# Mutating an antibody Fv against a YceI family protein

The surface covered by the binder lay on a YceI family protein from Terriglobia and consisted of several loops and adjoining helical residues. The binder was an antibody Fv, numbered here sequentially along each chain. All structures and binding effects were computed estimates that would need testing in the laboratory.

Target sequence: MPFPNSIYRHPLLLAAVLLAPAIGSGQTGQIPTFQVIVPESKIDFHVDASVALTGVFAKWAAGLHFTTPYVQSGVLELIVQAASVKAGSSLKEGKLKGNDFFAVKENPEITFRSKKIVLTGTDAYRVDGDFTIRGLTKEESLTLNYSPDRPDEGRIRGRMVFDRRQYGMTHGIPLIKIADRVEVGVDLKIRRLSGPRPIQKKE

Starting Fv: VH: DVQLQESGPSLVKPSQTLSLTCSVTGDSVSSDDWSWIRKFPGNRLEYMGYVDKYGEADYNPSLKSRISITRDTSKNQYYLDLNSVTTEDTATYYCANNGQEYWGQGTLVTVSA VL: DIVLTQSPATLSVTPGNSVSLSCRASQSVDILLHWYQQKSHESPRLLIKAASTLLSGIPSRFSGSGSGTDFTLSINSVETEDFGMYFCQQLSLDTVTFGGGTKLEIK

Here is the predicted structure of the unmutated complex.
Amino acid sequence: MPFPNSIYRHPLLLAAVLLAPAIGSGQTGQIPTFQVIVPESKIDFHVDASVALTGVFAKWAAGLHFTTPYVQSGVLELIVQAASVKAGSSLKEGKLKGNDFFAVKENPEITFRSKKIVLTGTDAYRVDGDFTIRGLTKEESLTLNYSPDRPDEGRIRGRMVFDRRQYGMTHGIPLIKIADRVEVGVDLKIRRLSGPRPIQKKE
Amino acid sequence: DVQLQESGPSLVKPSQTLSLTCSVTGDSVSSDDWSWIRKFPGNRLEYMGYVDKYGEADYNPSLKSRISITRDTSKNQYYLDLNSVTTEDTATYYCANNGQEYWGQGTLVTVSA
Amino acid sequence: DIVLTQSPATLSVTPGNSVSLSCRASQSVDILLHWYQQKSHESPRLLIKAASTLLSGIPSRFSGSGSGTDFTLSINSVETEDFGMYFCQQLSLDTVTFGGGTKLEIK
């Protein structure tokens, strides 16, 4: 049952594991399983400001799991170590980790867990889920596109936009104009380990 | 065109509150962040703080216990209050916008008994 | 606090010659350094932001360079209107401080 436990209880073996059994269908092998290939993947963000505020996270984990053959049963989970931010300078990284932004001392993880996947076009989806940053959780939407590369590999590219003030990031930086709007980029290389491609159920 | 102008008393007694007004024309005070800077005799400049486009302020830590920066959007003005002044607060006071492209002309405030 | 040390304190120059003004920070400010001019009886005027970005309307004879702790404002072929005070300002994302200034005067 607990898929996340095997990923996060072994910091050295994030990729091990586990298969969610098919529930209700009874047909083994129809549930696709996937691996996220972290070295070929990236999670970043951008904020418009009078000095560039763009960062990439060096430490994170991601999972994509299905309980039925249908895309709609998919759960995308991202767990980011907030202190792993790289922003091109230790000055910017220190500010981002501090109480005015990520507050990493009290809030070491930034997370997203999907709750609903809606087909919006050919290999295009809106993914609604719970986004947690600074210990505050709100529903946000990630727009995803899937691009196949090989029969068993492809790339998920996603964007999410959120308002940092909704998460308590209401302070500015002296004499620096900084937008409330934060753009998050997700670029995941995925490999299908078993089963067929997920079925897109049109409703 | 954005213009800023400081106004207020030119002489303040020690222990009193120094109160200045910056009048903004050509832009709304609610559309930018607005700061106060002062220049001491001897050409030393000091950033004092700002009020943001939401009306929240942030201050130089050296002044935090006695400074207040506020605004009035209906008058298109923002204000400096500096409490418990001493002769060391004698300076020319400037208002400026966020990017510091626009400055007032400055107003000299002398703190003297 | 980050201390900005400007040198020289005074620089005498004959119009037409070129000069360089130095600003040194006590710790790295990356490129978050601005340059200002202040002529007698005028307000400060922003010349250069982020170490090297010249503001619109500022003559091209002005330029800025540097990053980290060492910064330079250069004036190619000084004109009589350029005499006055020059200040650097750092914005280290937590504090704002100014240098002590360089007075540019006619030789």

In the starting model, both antibody chains met the target loop around Pro174 and Leu175. The heavy chain also reached target Arg165 and Asp180, while the light chain touched Val51 and the region from Ser89 to Lys95. Each trial was compared with the baseline, the best design up to that point.

## Light-chain L33F

On the computed evidence, L33F was a loss for binding, and it was discarded. Neither leucine nor phenylalanine at this CDR-L1 position kept steady contact with the target. Elsewhere, light-chain Leu93 lost a backbone hydrogen bond to target Lys95, while the heavy chain gained bonds to the Gly172 and Ile176 backbone. These mixed changes did not clearly explain the result.

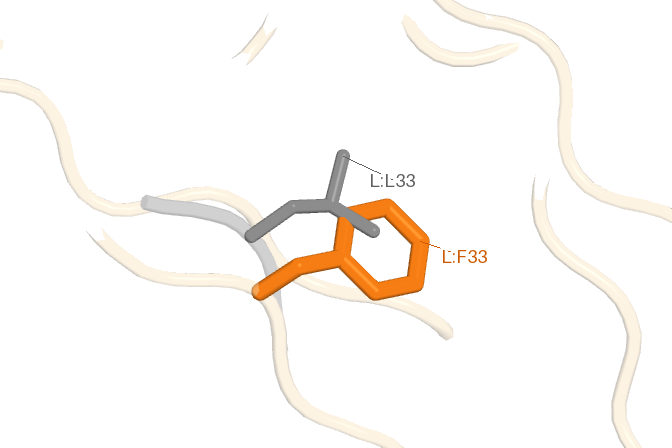
Light-chain L33F, with the old side chain in gray and the new in orange; target residues, blue in these close-ups, are too distant to appear here. Dashes in these pictures mark polar contacts in a single prediction; the text counts only contacts that most of the models share.

## Light-chain S92M

The predicted effect of S92M, judged against the baseline, was a large reduction in binding. Ser92 in CDR-L3 had only grazed target Leu91, and the methionine variant yielded no reliable bound structure. The longer side chain may have lacked room, though no contacts were available to confirm this. Serine was retained.

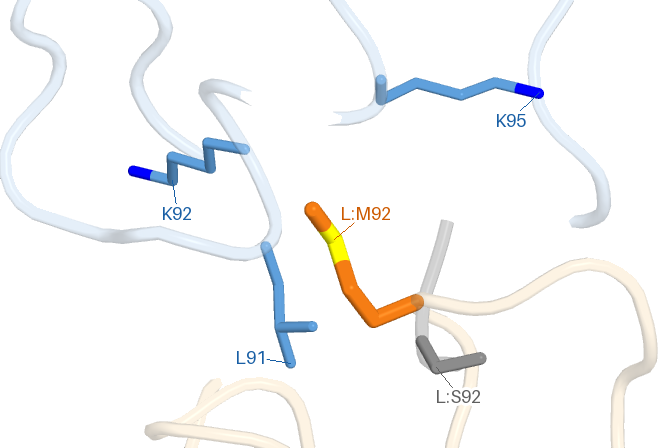
Light-chain S92M beside target Leu91, Lys92 and Lys95.

## Heavy-chain N98H

Introducing N98H gave tighter predicted binding. Asn98 in CDR-H3 had simply rested against target Leu175. Histidine packed along Pro174, Leu175 and Ile176 and hydrogen-bonded to the backbone of Ile173, Leu175 and Ile176. An imidazole ring combines a flat packing face with polar nitrogens, which plausibly suited a loop offering nonpolar side chains and accessible backbone. Heavy-chain Tyr50 also exchanged its packing on target Pro174 for a bond to the Gly172 backbone. N98H entered the baseline.

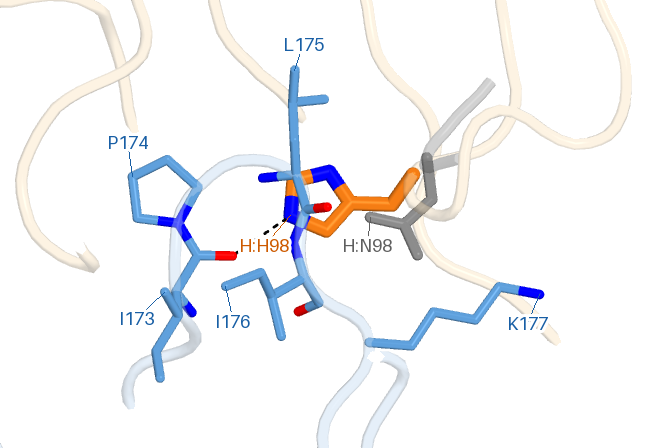
Heavy-chain N98H with the target loop from Ile173 to Lys177.

## Light-chain D30N

With D30N in place, the binder was predicted to fall far short of the baseline. Asp30 in CDR-L1 had hydrogen-bonded to target Ser89, whereas asparagine only packed against it. A new salt bridge from heavy-chain Asp52 to target Arg165 evidently did not compensate. Because the two side chains are similar in size, the loss probably reflected the carboxylate's charge or its strength as a hydrogen-bond acceptor. Aspartate stayed.

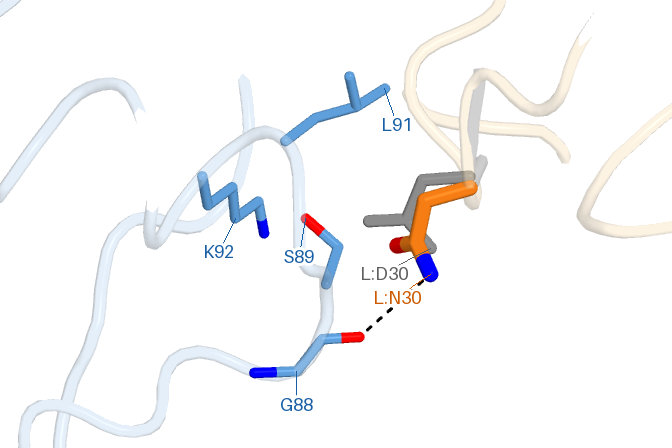
Light-chain D30N near target Gly88, Ser89, Leu91 and Lys92.

## Light-chain K49F

K49F appeared to make little difference to modelled binding and was not adopted. Lysine and phenylalanine at this framework position both merely brushed target Ser50, so exchanging a charge for a ring probably had little to act on.

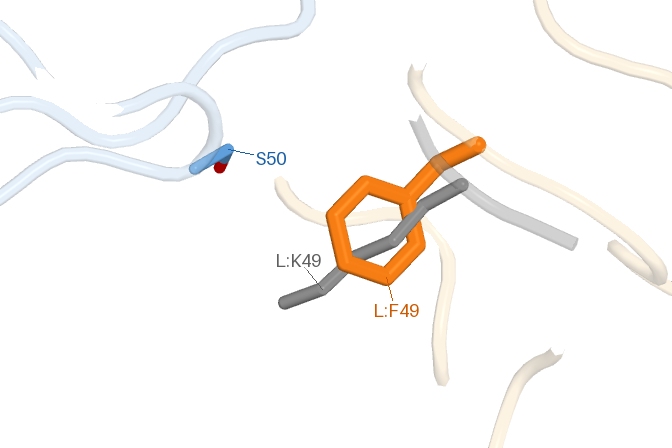
Light-chain K49F next to target Ser50.

## Heavy-chain Y54D

Relative to the baseline, the computed effect of Y54D was a reduction in binding. Tyr54 in CDR-H2 had packed against target Arg165 and Asp180 and hydrogen-bonded to the latter. Aspartate scarcely reached Arg165 and formed no salt bridge with it. It was probably too short to span this pair, and its charge may have been unwelcome near Asp180. Tyrosine was kept.

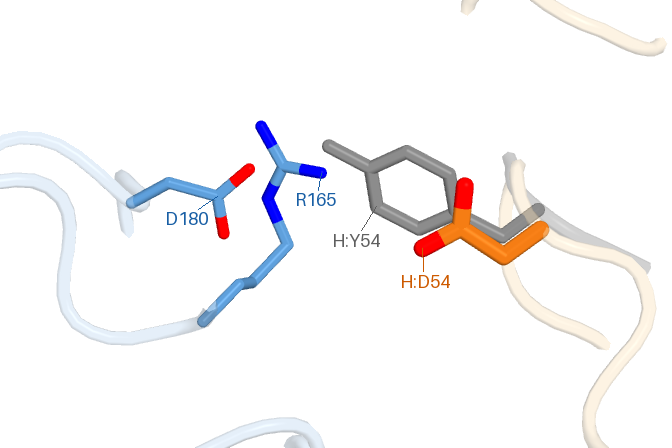
Heavy-chain Y54D with target Arg165 and Asp180.

## Light-chain I31T

When I31T was introduced, modelled binding tightened, and the mutation was carried forward. Neither residue at this CDR-L1 position held a steady target contact. However, light-chain Asp30 gained a hydrogen bond to the backbone of target Ser90, and light-chain Lys49 gained one to that of Ser50. The smaller, more polar threonine may have acted indirectly, by letting nearby residues settle against the target.

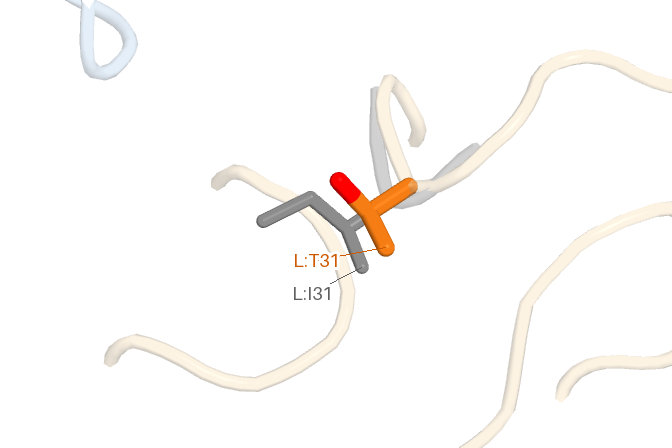
Light-chain I31T, with no target residue near enough to be drawn.

## Light-chain L32F

Carrying L32F, the binder underperformed the baseline in the prediction, and the mutation was dropped. Leu32 in CDR-L1 had packed against target Val51 and Leu91. Phenylalanine kept these contacts and added Lys92, but the backbone hydrogen bonds that had arrived with I31T disappeared. The bulkier ring may have displaced its neighbours, gaining packing at the expense of polar contacts.

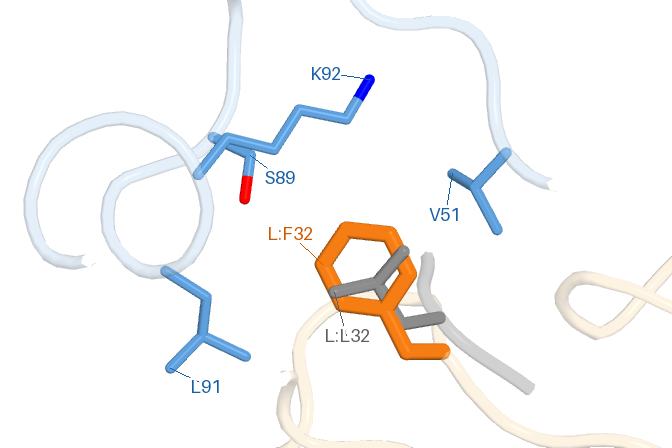
Light-chain L32F among target Val51, Ser89, Leu91 and Lys92.

## Heavy-chain Y54M

Y54M amounted to a loss for predicted binding, so tyrosine again remained. Methionine still packed on target Arg165 but gave up both the packing and the hydrogen bond with Asp180, and heavy-chain Asp32 lost contact with target Lys177. Together with Y54D, this suggested that the site favored a side chain with both reach and a hydrogen-bond donor.

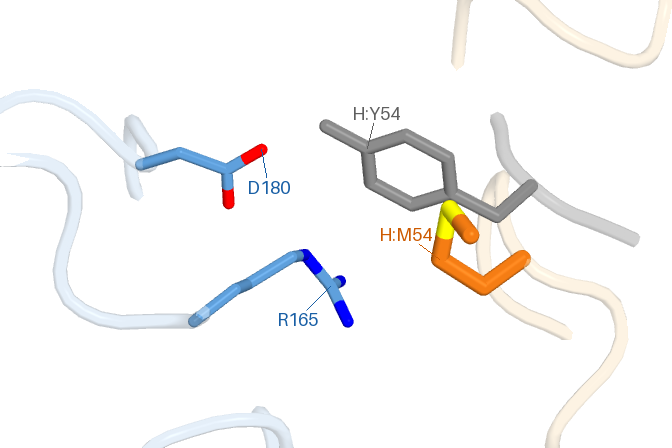
Heavy-chain Y54M with target Arg165 and Asp180.

## Light-chain L93F

Judged against the baseline, the modelled effect of L93F was neutral, and it was not retained. Leu93 in CDR-L3 had packed against target Leu91, Lys92, Lys95 and Ile173, with a backbone hydrogen bond to Lys95. Phenylalanine reached Val51, Leu53 and Ile176 as well, but lost the Leu91 contact and the hydrogen bond. The salt bridge from light-chain Asp94 to target Lys95 also broke. Broader hydrophobic packing seemed to have been offset by these losses.

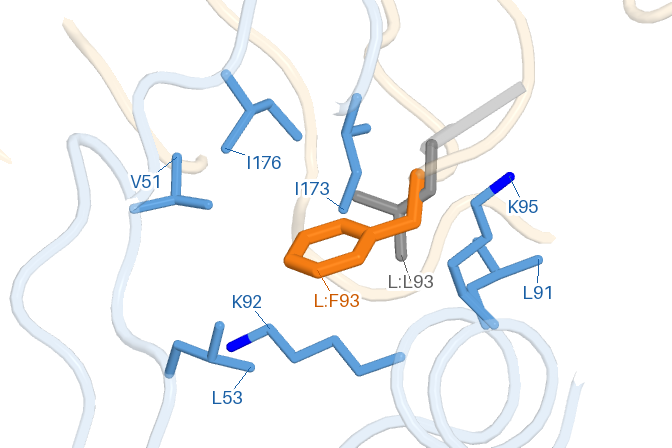
Light-chain L93F among target Val51, Leu53, Leu91, Lys92, Lys95, Ile173 and Ile176.

## Light-chain D30V

Introducing D30V led to far looser predicted binding, and the baseline stood. Asp30 had by then been hydrogen-bonding to target Ser89 and the backbone of Ser90 and Leu91. Valine's side chain can make no such bonds, and no dependable bound structure was obtained. As with D30N, removal of the carboxylate was the likely cause.

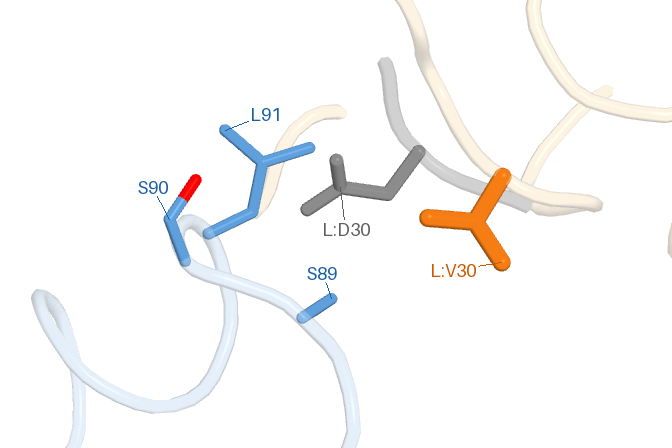
Light-chain D30V beside target Ser89, Ser90 and Leu91.

## Light-chain L91Y

With L91Y in place, the binder was computed to outperform the baseline, and the mutation was adopted. Both leucine and tyrosine at this CDR-L3 position packed against target Leu175 and Ile176. Heavy-chain Tyr50 regained packing on target Pro174, and light-chain Ser92 came to rest on target Leu91, although other contacts were lost, including a salt bridge from heavy-chain Lys53 to target Asp180. The ring may have fitted the hydrophobic loop more closely, but the contacts alone did not establish this.

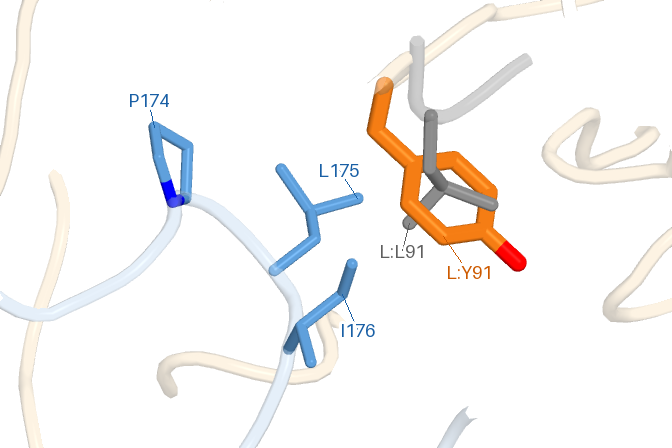
Light-chain L91Y against target Pro174, Leu175 and Ile176.

## Light-chain S28I

By the calculations, S28I left binding essentially unchanged, and it was set aside. Serine and isoleucine alike made only glancing contact with target Leu91. This CDR-L1 position probably lay too far out for added hydrophobic surface to help.

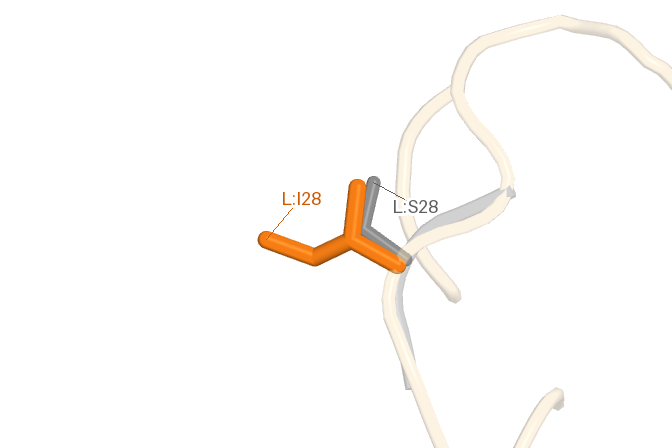
Light-chain S28I, with no target residue within drawing range.

## Light-chain D30E

The predicted effect of D30E, relative to the baseline, was neutral, so aspartate was kept. Glutamate preserved the hydrogen bond to target Ser89 and the packing on Leu91, and it bonded to the Ser90 and Leu91 backbone, while light-chain Leu32 lost contact with target Val51. Set beside asparagine and valine, this implied that an acidic group mattered more than exact length.

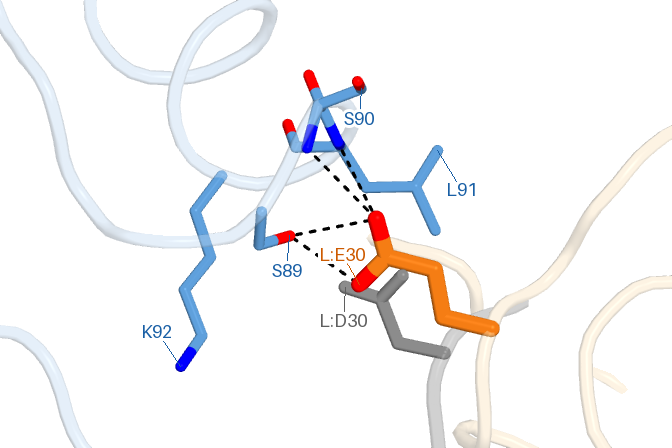
Light-chain D30E with target Ser89, Ser90, Leu91 and Lys92.

## The resulting design and the target's preferences

The best design combined heavy-chain N98H with light-chain I31T and L91Y. It had a confidently modelled interface and was predicted to bind far better than the starting Fv.

Final Fv: VH: DVQLQESGPSLVKPSQTLSLTCSVTGDSVSSDDWSWIRKFPGNRLEYMGYVDKYGEADYNPSLKSRISITRDTSKNQYYLDLNSVTTEDTATYYCANHGQEYWGQGTLVTVSA VL: DIVLTQSPATLSVTPGNSVSLSCRASQSVDTLLHWYQQKSHESPRLLIKAASTLLSGIPSRFSGSGSGTDFTLSINSVETEDFGMYFCQQYSLDTVTFGGGTKLEIK

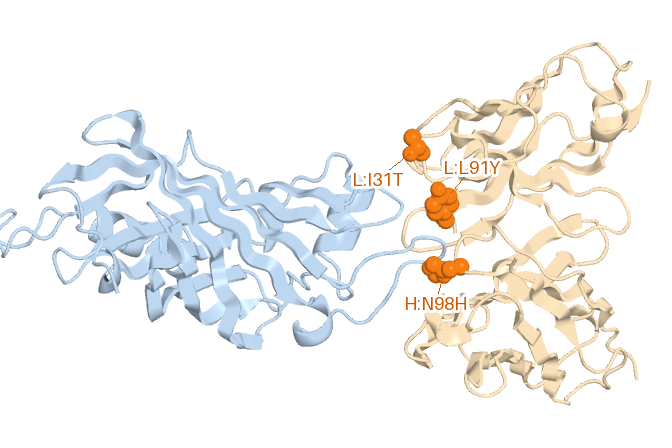
The final complex, with the target in pale blue, the binder in pale orange and the mutated side chains as orange spheres.

The predictions favored enclosing the target loop from Gly172 to Ile176 with rings that packed on its side chains or bonded to its backbone. Heavy-chain His98 and light-chain Tyr91 did so alongside the unmutated heavy-chain Tyr47 and Tyr50. On the flanks, the models preferred an acidic residue at light-chain position 30, facing target Ser89, and tyrosine at heavy-chain position 54, spanning target Arg165 and Asp180. Threonine was preferred to isoleucine at light-chain position 31, and position 93 accepted leucine or phenylalanine.

The changes to avoid were removing the light-chain Asp30 carboxylate, replacing heavy-chain Tyr54 with residues unable to bond to Asp180, and adding bulk at light-chain positions 32, 33 or 92. Hydrophobic substitutions at the peripheral light-chain positions 28 and 49 brought no predicted benefit.